# Mutations in a minibinder against the Dictyoglomus biotin attachment protein

The target was the biotin attachment protein from Dictyoglomus.

Target sequence: MVKNIVMPKVSDVMENGTVTTWLKKEGEKIQKGEPLLEIEVEKAIMEIESEYDGYLRKILVKEGETVPVGTVLAYVTDTLDEEIPE

Starting binder sequence: SSEDRELLEIIYIHIINIEKRIREFMANGGKSDNPYETLARFNRRLVRLYRLLRELYDEVEDSELKEEVEERIVQVEELFRLLRELQRIVDNQ

Predicted starting complex, target first:
Amino acid sequence: MVKNIVMPKVSDVMENGTVTTWLKKEGEKIQKGEPLLEIEVEKAIMEIESEYDGYLRKILVKEGETVPVGTVLAYVTDTLDEEIPE
Amino acid sequence: SSEDRELLEIIYIHIINIEKRIREFMANGGKSDNPYETLARFNRRLVRLYRLLRELYDEVEDSELKEEVEERIVQVEELFRLLRELQRIVDNQ
């Protein structure tokens, strides 16, 4: 099953965030609670944990890109051979 | 002002997040694929938070809010000390 990593709303006033660093690569196995990426919000950096166990299949938002809260940043699947959206 | 309070609340969320990450890394013995890079990222995050807090301190005129900013500065200074302890843990591997 394809699961979405989204740009989280970390405060009531947040409207967008910038992906600064992906801490995992496409194809890597990930565990729930593991740091997955860093985002910039209001000039400060925060680490975002994975909500899922699985494989990081595709990064949709690259380092340096600013996107609204709720934007899908990446796909996670239970196995490497599952289909993912394009 | 309400904008200053909103910014301080966001800064506080960042402080909570980085403290959690530092303490988790310490609890696992400072082990990662690249622990010195992890330490460098923590340091850069704290430096950014410190700069934001110092700028906010200079900007805020309300004495009560200014005291809250100072409390956050003290928190960040404590986290720098914690990071130095973590550095020693990583160094002794």

All structures and outcomes here were computed, and none was confirmed by experiment.

1. The first candidate changed binder His14 to Val, Phe42 to Tyr and Arg44 to His. His14 had lain against target Val41, Ala44, Ile45 and Met46, hydrogen bonding to the backbone there; Phe42 had grazed target Glu47, and Arg44 had no stable partner. Predicted binding improved, making this the running best. Val14 touched only target Ala44, Tyr42 and His44 made marginal contact, and binder Arg41 gained a salt bridge to target Glu47. A smaller residue at 14 may have let the helices settle differently.

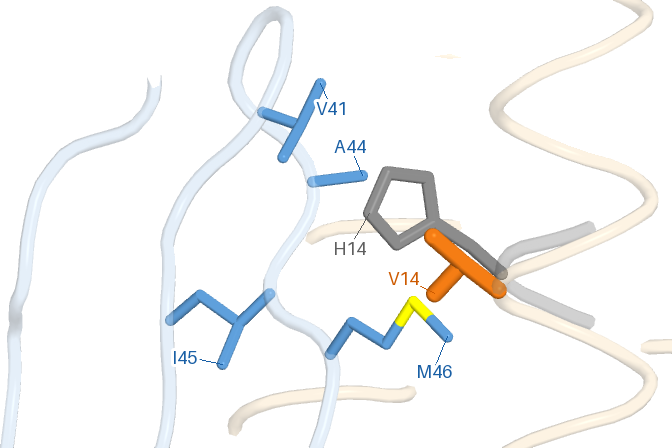
His14 to Val, with the old side chain gray, the new one orange, and target Val41, Ala44, Ile45 and Met46 blue. Throughout, dashed lines are the polar contacts of just the one model drawn; only those that persist from model to model count as bonds in the text.

2. Binder Glu24, which had no lasting contact, went to Lys, and Arg45 to Ile. Arg45 had touched target Ile45 and Met46 and hydrogen bonded to the former's backbone. The candidate scored far above the running best and replaced it. Lys24 bonded to the backbone of target Gly33, binder Ile45 rested on target Ile45, and binder Tyr42 gained a hydrogen bond to target Glu47. Positive charge near an acidic surface and a better hydrophobic match could both have helped.

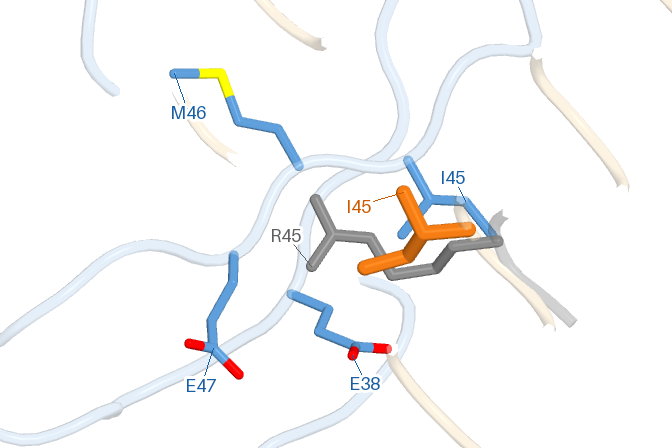
Arg45 to Ile, beside target Glu38, Ile45, Met46 and Glu47.

3. Glu9 to Gln neutralized a binder charge near target Asp12, while Ile45 to Val shortened the side chain resting on target Ile45. Predicted binding was greatly reduced. Gln9 had no stable partner and Val45 kept its contact, but binder Tyr42 lost target Glu47. The missing methyl group may have shifted the second helix, although neither mutation was tested alone.

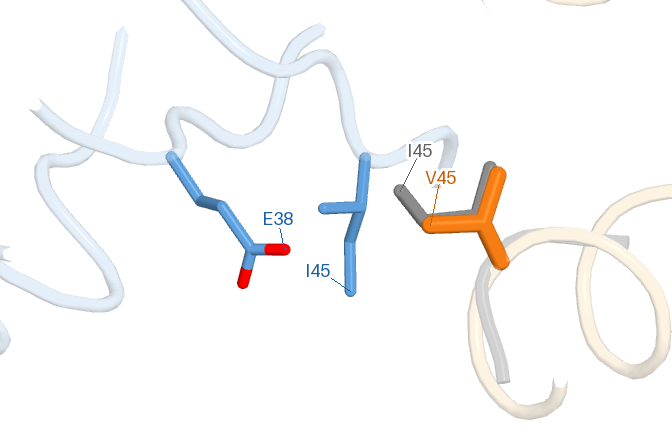
Ile45 to Val, near target Glu38 and Ile45.

4. Binder Tyr42, hydrogen bonded to target Glu47, was changed to Asp, and Leu52, lying against target Lys43 and Ala44, to Lys. The candidate came out far behind in the prediction and could not be placed reliably on the target. Each mutation put a like charge beside a former partner, so repulsion was a plausible cause.

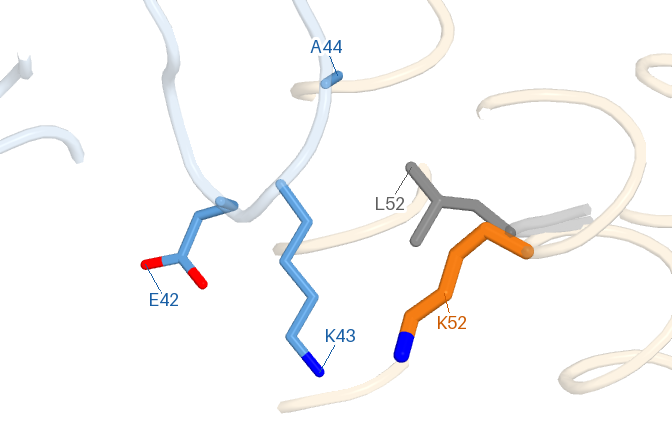
Leu52 to Lys, overlaid on the earlier design's pose, with target Glu42, Lys43 and Ala44.

5. The next binder mutations were Ile10 to Leu, Arg21 to Ser and Met26 to Lys. Ile10 had touched target Val41 and Glu42, Arg21 had formed salt bridges with target Glu47 and Glu49, and Met26 had no regular contact. This combination scored far below the running best. No dependable binding geometry emerged, perhaps because serine could not replace the salt bridges.

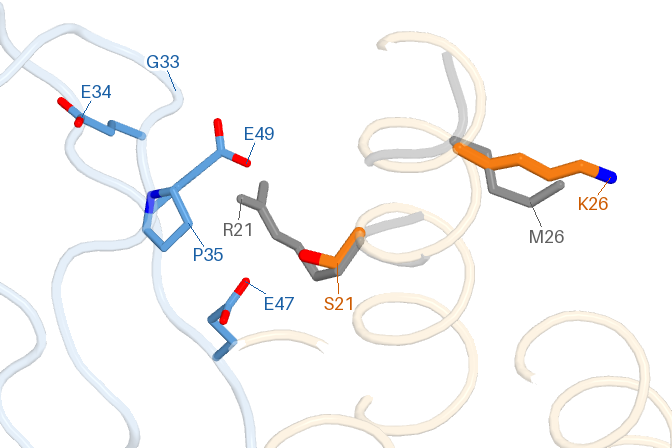
Arg21 to Ser and Met26 to Lys, overlaid on the earlier pose, with target Gly33, Pro35, Glu47 and Glu49.

6. Binder Leu7, which grazed target Glu42, went to Tyr, together with Ile11 to Leu and Ile89 to Leu at positions without stable contacts. The candidate came out ahead in the prediction and became the running best. Tyr7 lay against target Glu42, Leu11 brushed target Ala44, and Leu89 stayed off the interface. The ring's broader surface was a likely contributor, though its effect was not isolated.

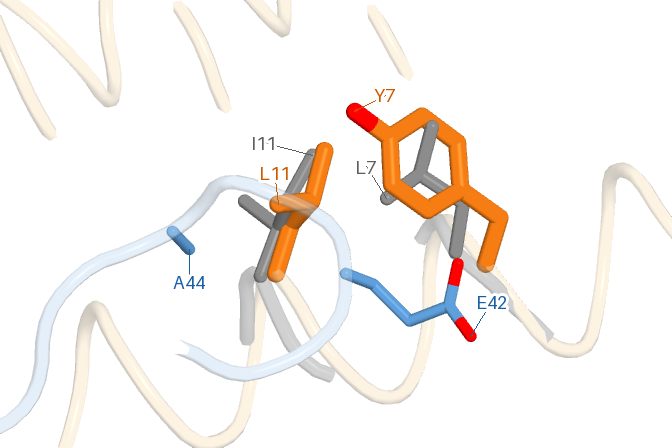
Leu7 to Tyr and Ile11 to Leu, with target Glu42 and Ala44.

7. Met26 to Lys and Arg88 to Ala altered binder residues that had no persistent contact with the target. Predicted binding was essentially unchanged, and the mutations were not kept. Neither new residue engaged the target, which suggested that Lys26 had not driven the loss in candidate 5.

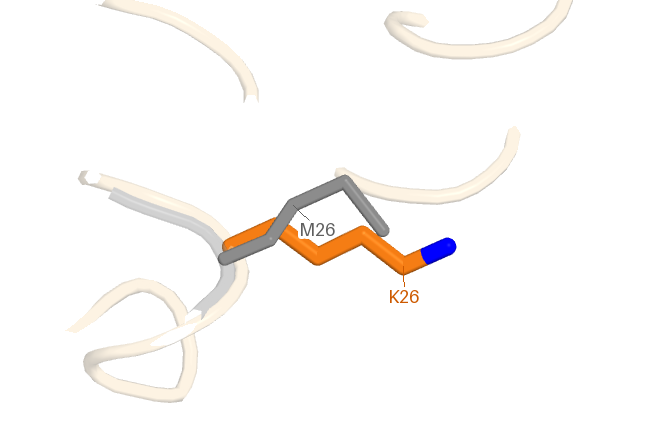
Met26 to Lys, with no target residue near enough to draw.

8. Binder Ile13, which touched target Ser11, was changed to Val, and Arg21, paired with target Glu47 and Glu49, to Ser. Predicted binding fell sharply. Val13 only skimmed target Val10 and Met46, while Ser21 hydrogen bonded to target Glu47. As in candidate 5, a short neutral residue appeared to be a poor substitute for arginine.

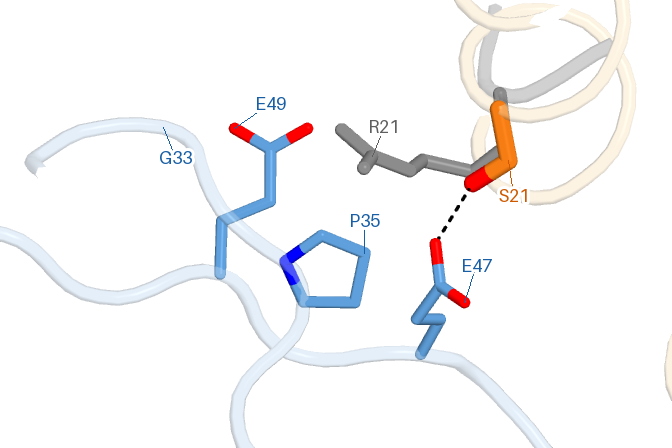
Arg21 to Ser, near target Gly33, Pro35, Glu47 and Glu49.

9. This candidate combined binder Tyr7 to Leu, Asn17 to Gln and Leu52 to Ile. On the target, Tyr7 had contacted Glu42, Asn17 had contacted Met46, and Leu52 had covered Lys43 and Ala44. It scored far below the running best. Those contacts survived, and Gln17 added a hydrogen bond to the backbone of target Glu47. However, binder Lys24 lost target Gly33 and Glu49, and binder Tyr42 lost its hydrogen bond, which may have outweighed the gain.

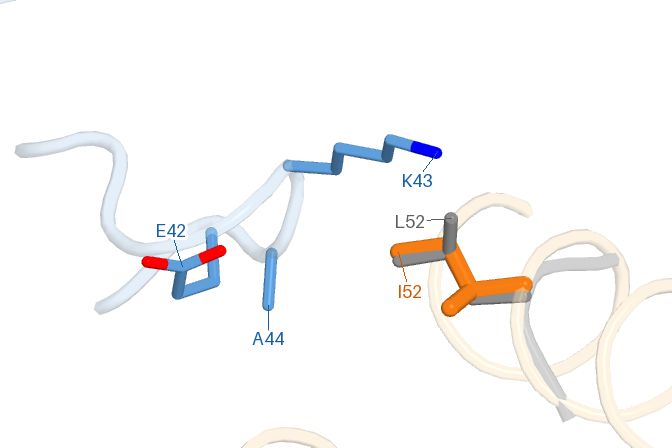
Leu52 to Ile, beside target Glu42, Lys43 and Ala44.

10. Binder Val14, by then resting on target Ala44 and Met46, went to Met, and Leu52, on target Lys43 and Ala44, went to Glu. A large reduction in predicted binding followed, and the binder's placement was uncertain. Methionine may have crowded a tight site, while glutamate put a charge into a nonpolar contact.

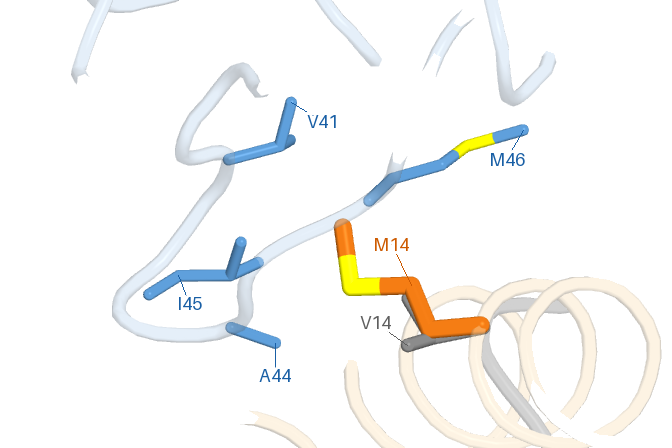
Val14 to Met, with target Val41, Ala44, Ile45 and Met46.

11. The binder received Lys24 to Ile, Ile45 to Arg and Arg48 to Ser. Lys24 had bonded to target Gly33 and Glu49, and Arg48 to target Glu40 and the Lys43 backbone; binder Ile45 and Arg48 had both touched target Ile45. The candidate finished far behind in the prediction. Arg45 formed a salt bridge with target Glu47, but Ile24, Ser48 and binder Tyr42 all lost their partners. The new bridge probably could not offset these losses.

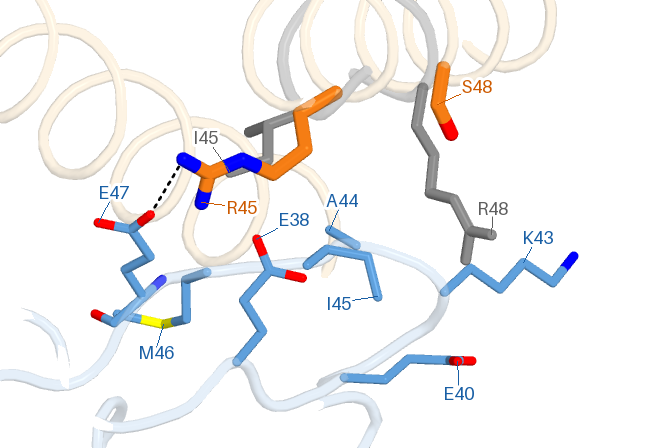
Ile45 to Arg and Arg48 to Ser, with target Glu40, Lys43, Ile45 and Glu47.

12. Binder Tyr7 to Asn, Ile45 to Lys and Leu52 to Ile replaced the residues covering target Glu42, Ile45, and Lys43 with Ala44, respectively. Predicted binding was reduced. Each position kept its partners, and Lys45 added contact with target Met46 and a salt bridge to target Glu38, but binder Tyr42 no longer lay against target Glu47. Poorer nonpolar fit may have cost more than the charge pair supplied.

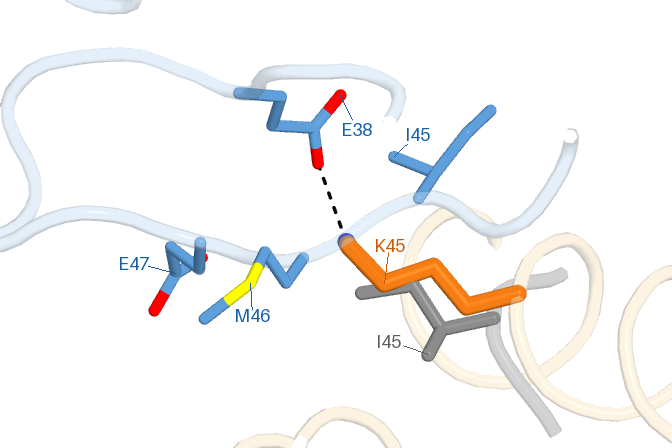
Ile45 to Lys, near target Glu38, Ile45, Met46 and Glu47.

13. Binder Ile13, next to target Ser11, was changed to Leu, and Leu52, next to target Lys43 and Ala44, to Ile. The candidate scored below the running best. Its contacts were the same and did not explain the result; side-chain branching at either position may have mattered.

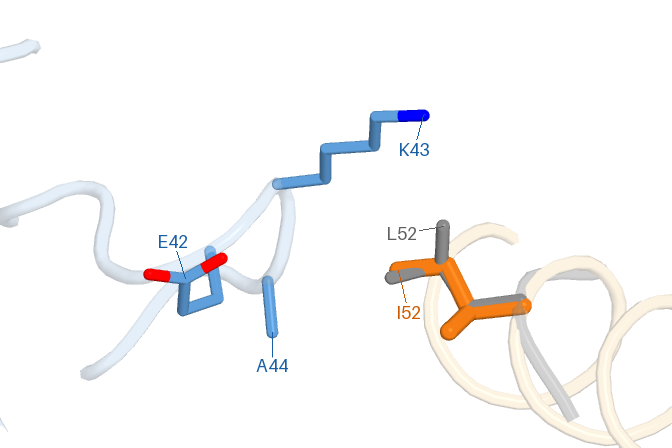
Leu52 to Ile, with target Glu42, Lys43 and Ala44.

14. Ile10 to Tyr, Asn17 to Arg and His44 to Trp each enlarged a binder side chain. Ile10 had touched target Ser11 and Glu42, Asn17 had touched target Met46, and His44 had grazed target Ile45. Predicted binding dropped steeply. Yet Tyr10 spread onto target Val41, Ala44 and Met46, Tyr10 and Arg17 hydrogen bonded to the target backbone, and Trp44 lay on target Ile45. Binder Glu6 and Ile13 lost target Val13 and Ser11, so the bulk may have displaced the first helix, but the contacts gave no clear explanation.

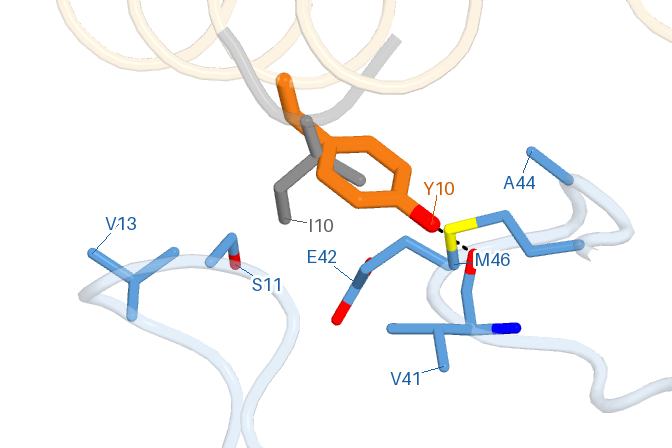
Ile10 to Tyr, among target Ser11, Val13, Val41, Glu42, Ala44 and Met46.

15. Binder Arg21 to Gln and Arg41 to Lys accompanied His44 to Trp. Arg21 had paired with target Glu47 and Glu49, Arg41 had bridged target Glu38 and Glu47 while touching Leu23, and His44 had skimmed target Ile45. The prediction put this candidate far behind, with no reliable bound arrangement. Removing one charge and shortening the reach of another probably loosened the hold on these glutamates.

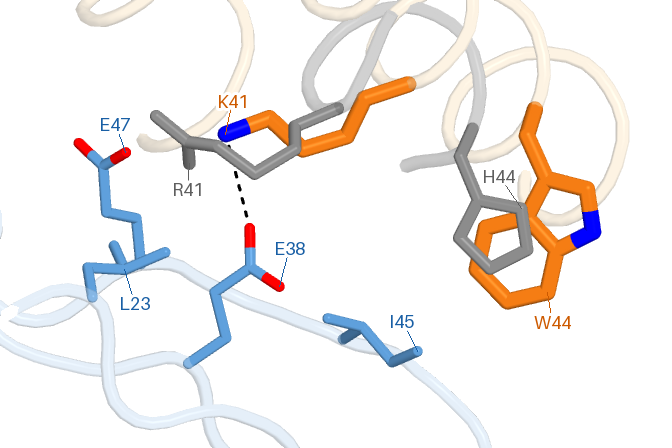
Arg41 to Lys and His44 to Trp, with target Leu23, Glu38, Ile45 and Glu47.

16. Binder Val14, against target Ala44 and Met46, went to Leu, and Arg41, engaged with target Leu23, Glu38 and Glu47, went to Gln. The result scored far below the running best, and its position on the target was unresolved. Glutamine could not form salt bridges, and leucine, like methionine earlier, may have been too large at 14.

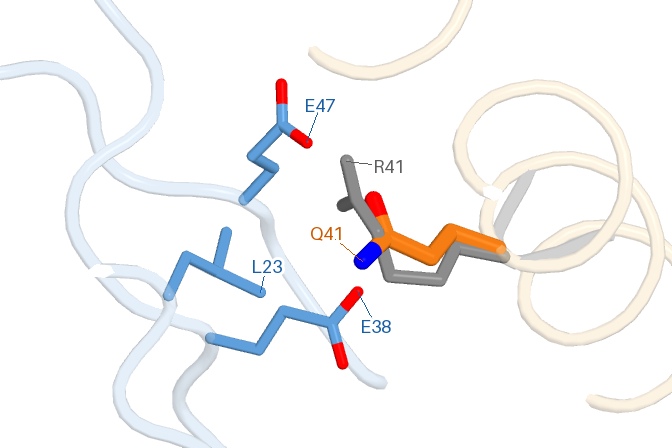
Arg41 to Gln, overlaid on the earlier pose, with target Leu23, Glu38 and Glu47.

17. The binder mutations Tyr7 to Asn, Leu11 to Pro and Asn17 to Gln affected contacts with target Glu42, Ala44 (marginal) and Met46, respectively. Predicted binding was much reduced. Asn7 and Pro11 had no stable partners, Gln17 bonded to the backbone of target Glu47, and binder Val14 lost target Ala44. Proline may have distorted the first helix. Binder Lys24 also lost its bonds, as it had alongside Gln17 in candidate 9.

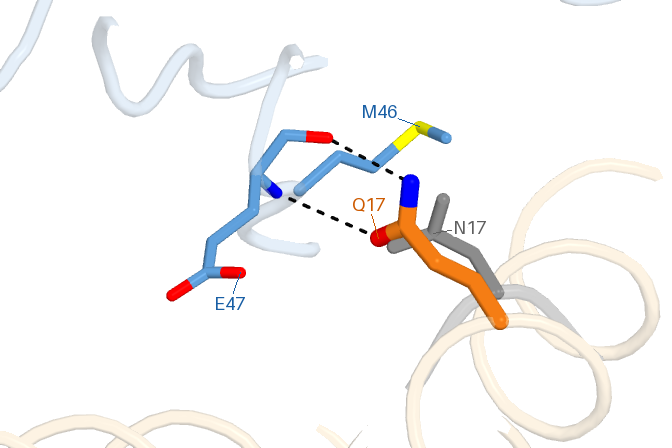
Asn17 to Gln, beside target Met46 and Glu47.

18. Binder Tyr7 to His, Tyr42 to Ser and Leu52 to Phe changed the residues facing target Glu42, Glu47, and Lys43 with Ala44, respectively. This candidate came out far behind in the prediction. His7 retained its contact, Ser42 made none consistently, and Phe52 kept target Lys43 but lost Ala44. Serine was probably too short, and the phenyl ring may have fitted less well than leucine.

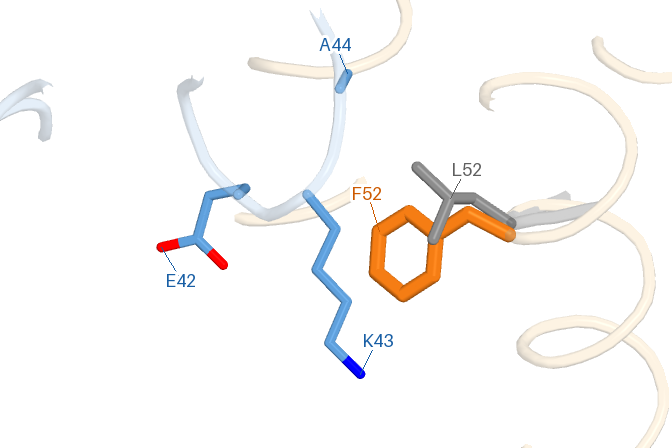
Leu52 to Phe, near target Glu42, Lys43 and Ala44.

19. Binder Ile13 went to Leu, Arg21 to Lys and Arg48 to Glu. Ile13 had touched target Ser11, Arg21 had paired with target Glu47 and Glu49, and Arg48 had engaged target Glu40, Lys43 and Ile45. Predicted binding was reduced. Leu13 and Lys21 kept their partners, whereas Glu48 merely brushed target Ile45. Charge reversal near target Glu40 was the most apparent cause, although Leu13 had also featured in an earlier decline.

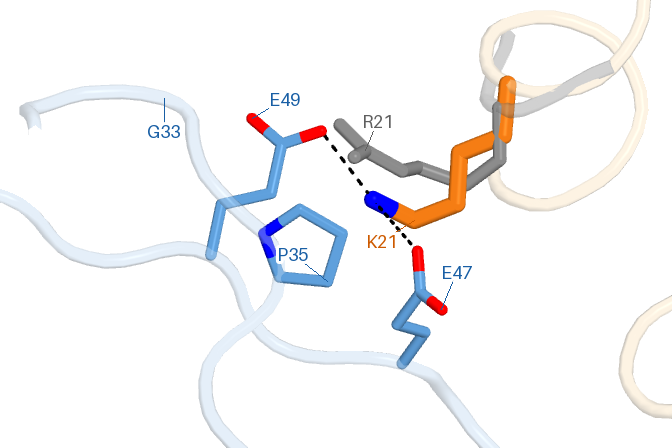
Arg21 to Lys, with target Gly33, Pro35, Glu47 and Glu49.

Candidate 6 was the best design overall and scored far above the start in predicted binding. It carried Leu7 to Tyr, Ile11 to Leu, His14 to Val, Glu24 to Lys, Phe42 to Tyr, Arg44 to His, Arg45 to Ile and Ile89 to Leu.

Final binder sequence: SSEDREYLEILYIVIINIEKRIRKFMANGGKSDNPYETLARYNHILVRLYRLLRELYDEVEDSELKEEVEERIVQVEELFRLLRELQRLVDNQ

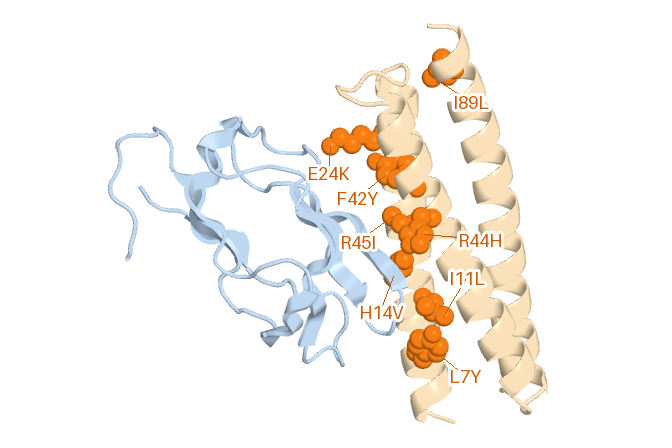
The final complex, with the target pale blue, the binder pale orange and side chains that differ from the start as orange spheres.

The predictions favored long, positively charged binder residues facing the target's glutamates: Arg21 at target Glu47 and Glu49, Lys24 at target Glu49 and the Gly33 backbone, Arg41 at target Glu38 and Glu47, and Arg48 at target Glu40. They also favored binder Tyr7 against target Glu42 and binder Tyr42 hydrogen bonded to target Glu47. Along target Lys43 to Met46, they preferred closely fitted, mostly nonpolar binder residues: a small Val14, Asn17, Ile45 and Leu52. Binder Ile10 and Ile13 covered the loop at target Ser11.

Because mutations always came in groups, these preferences remained inferences. Candidates fared worse when they replaced the arginines at 21, 41 or 48, enlarged residues 10, 14 or 17, shortened Tyr42, or put a charge at 45 or 52, and even conservative swaps at 13, 45 and 52 accompanied losses. The predictions favored keeping the charge pairs and the close packing intact together over adding bulk or a new bond at their expense.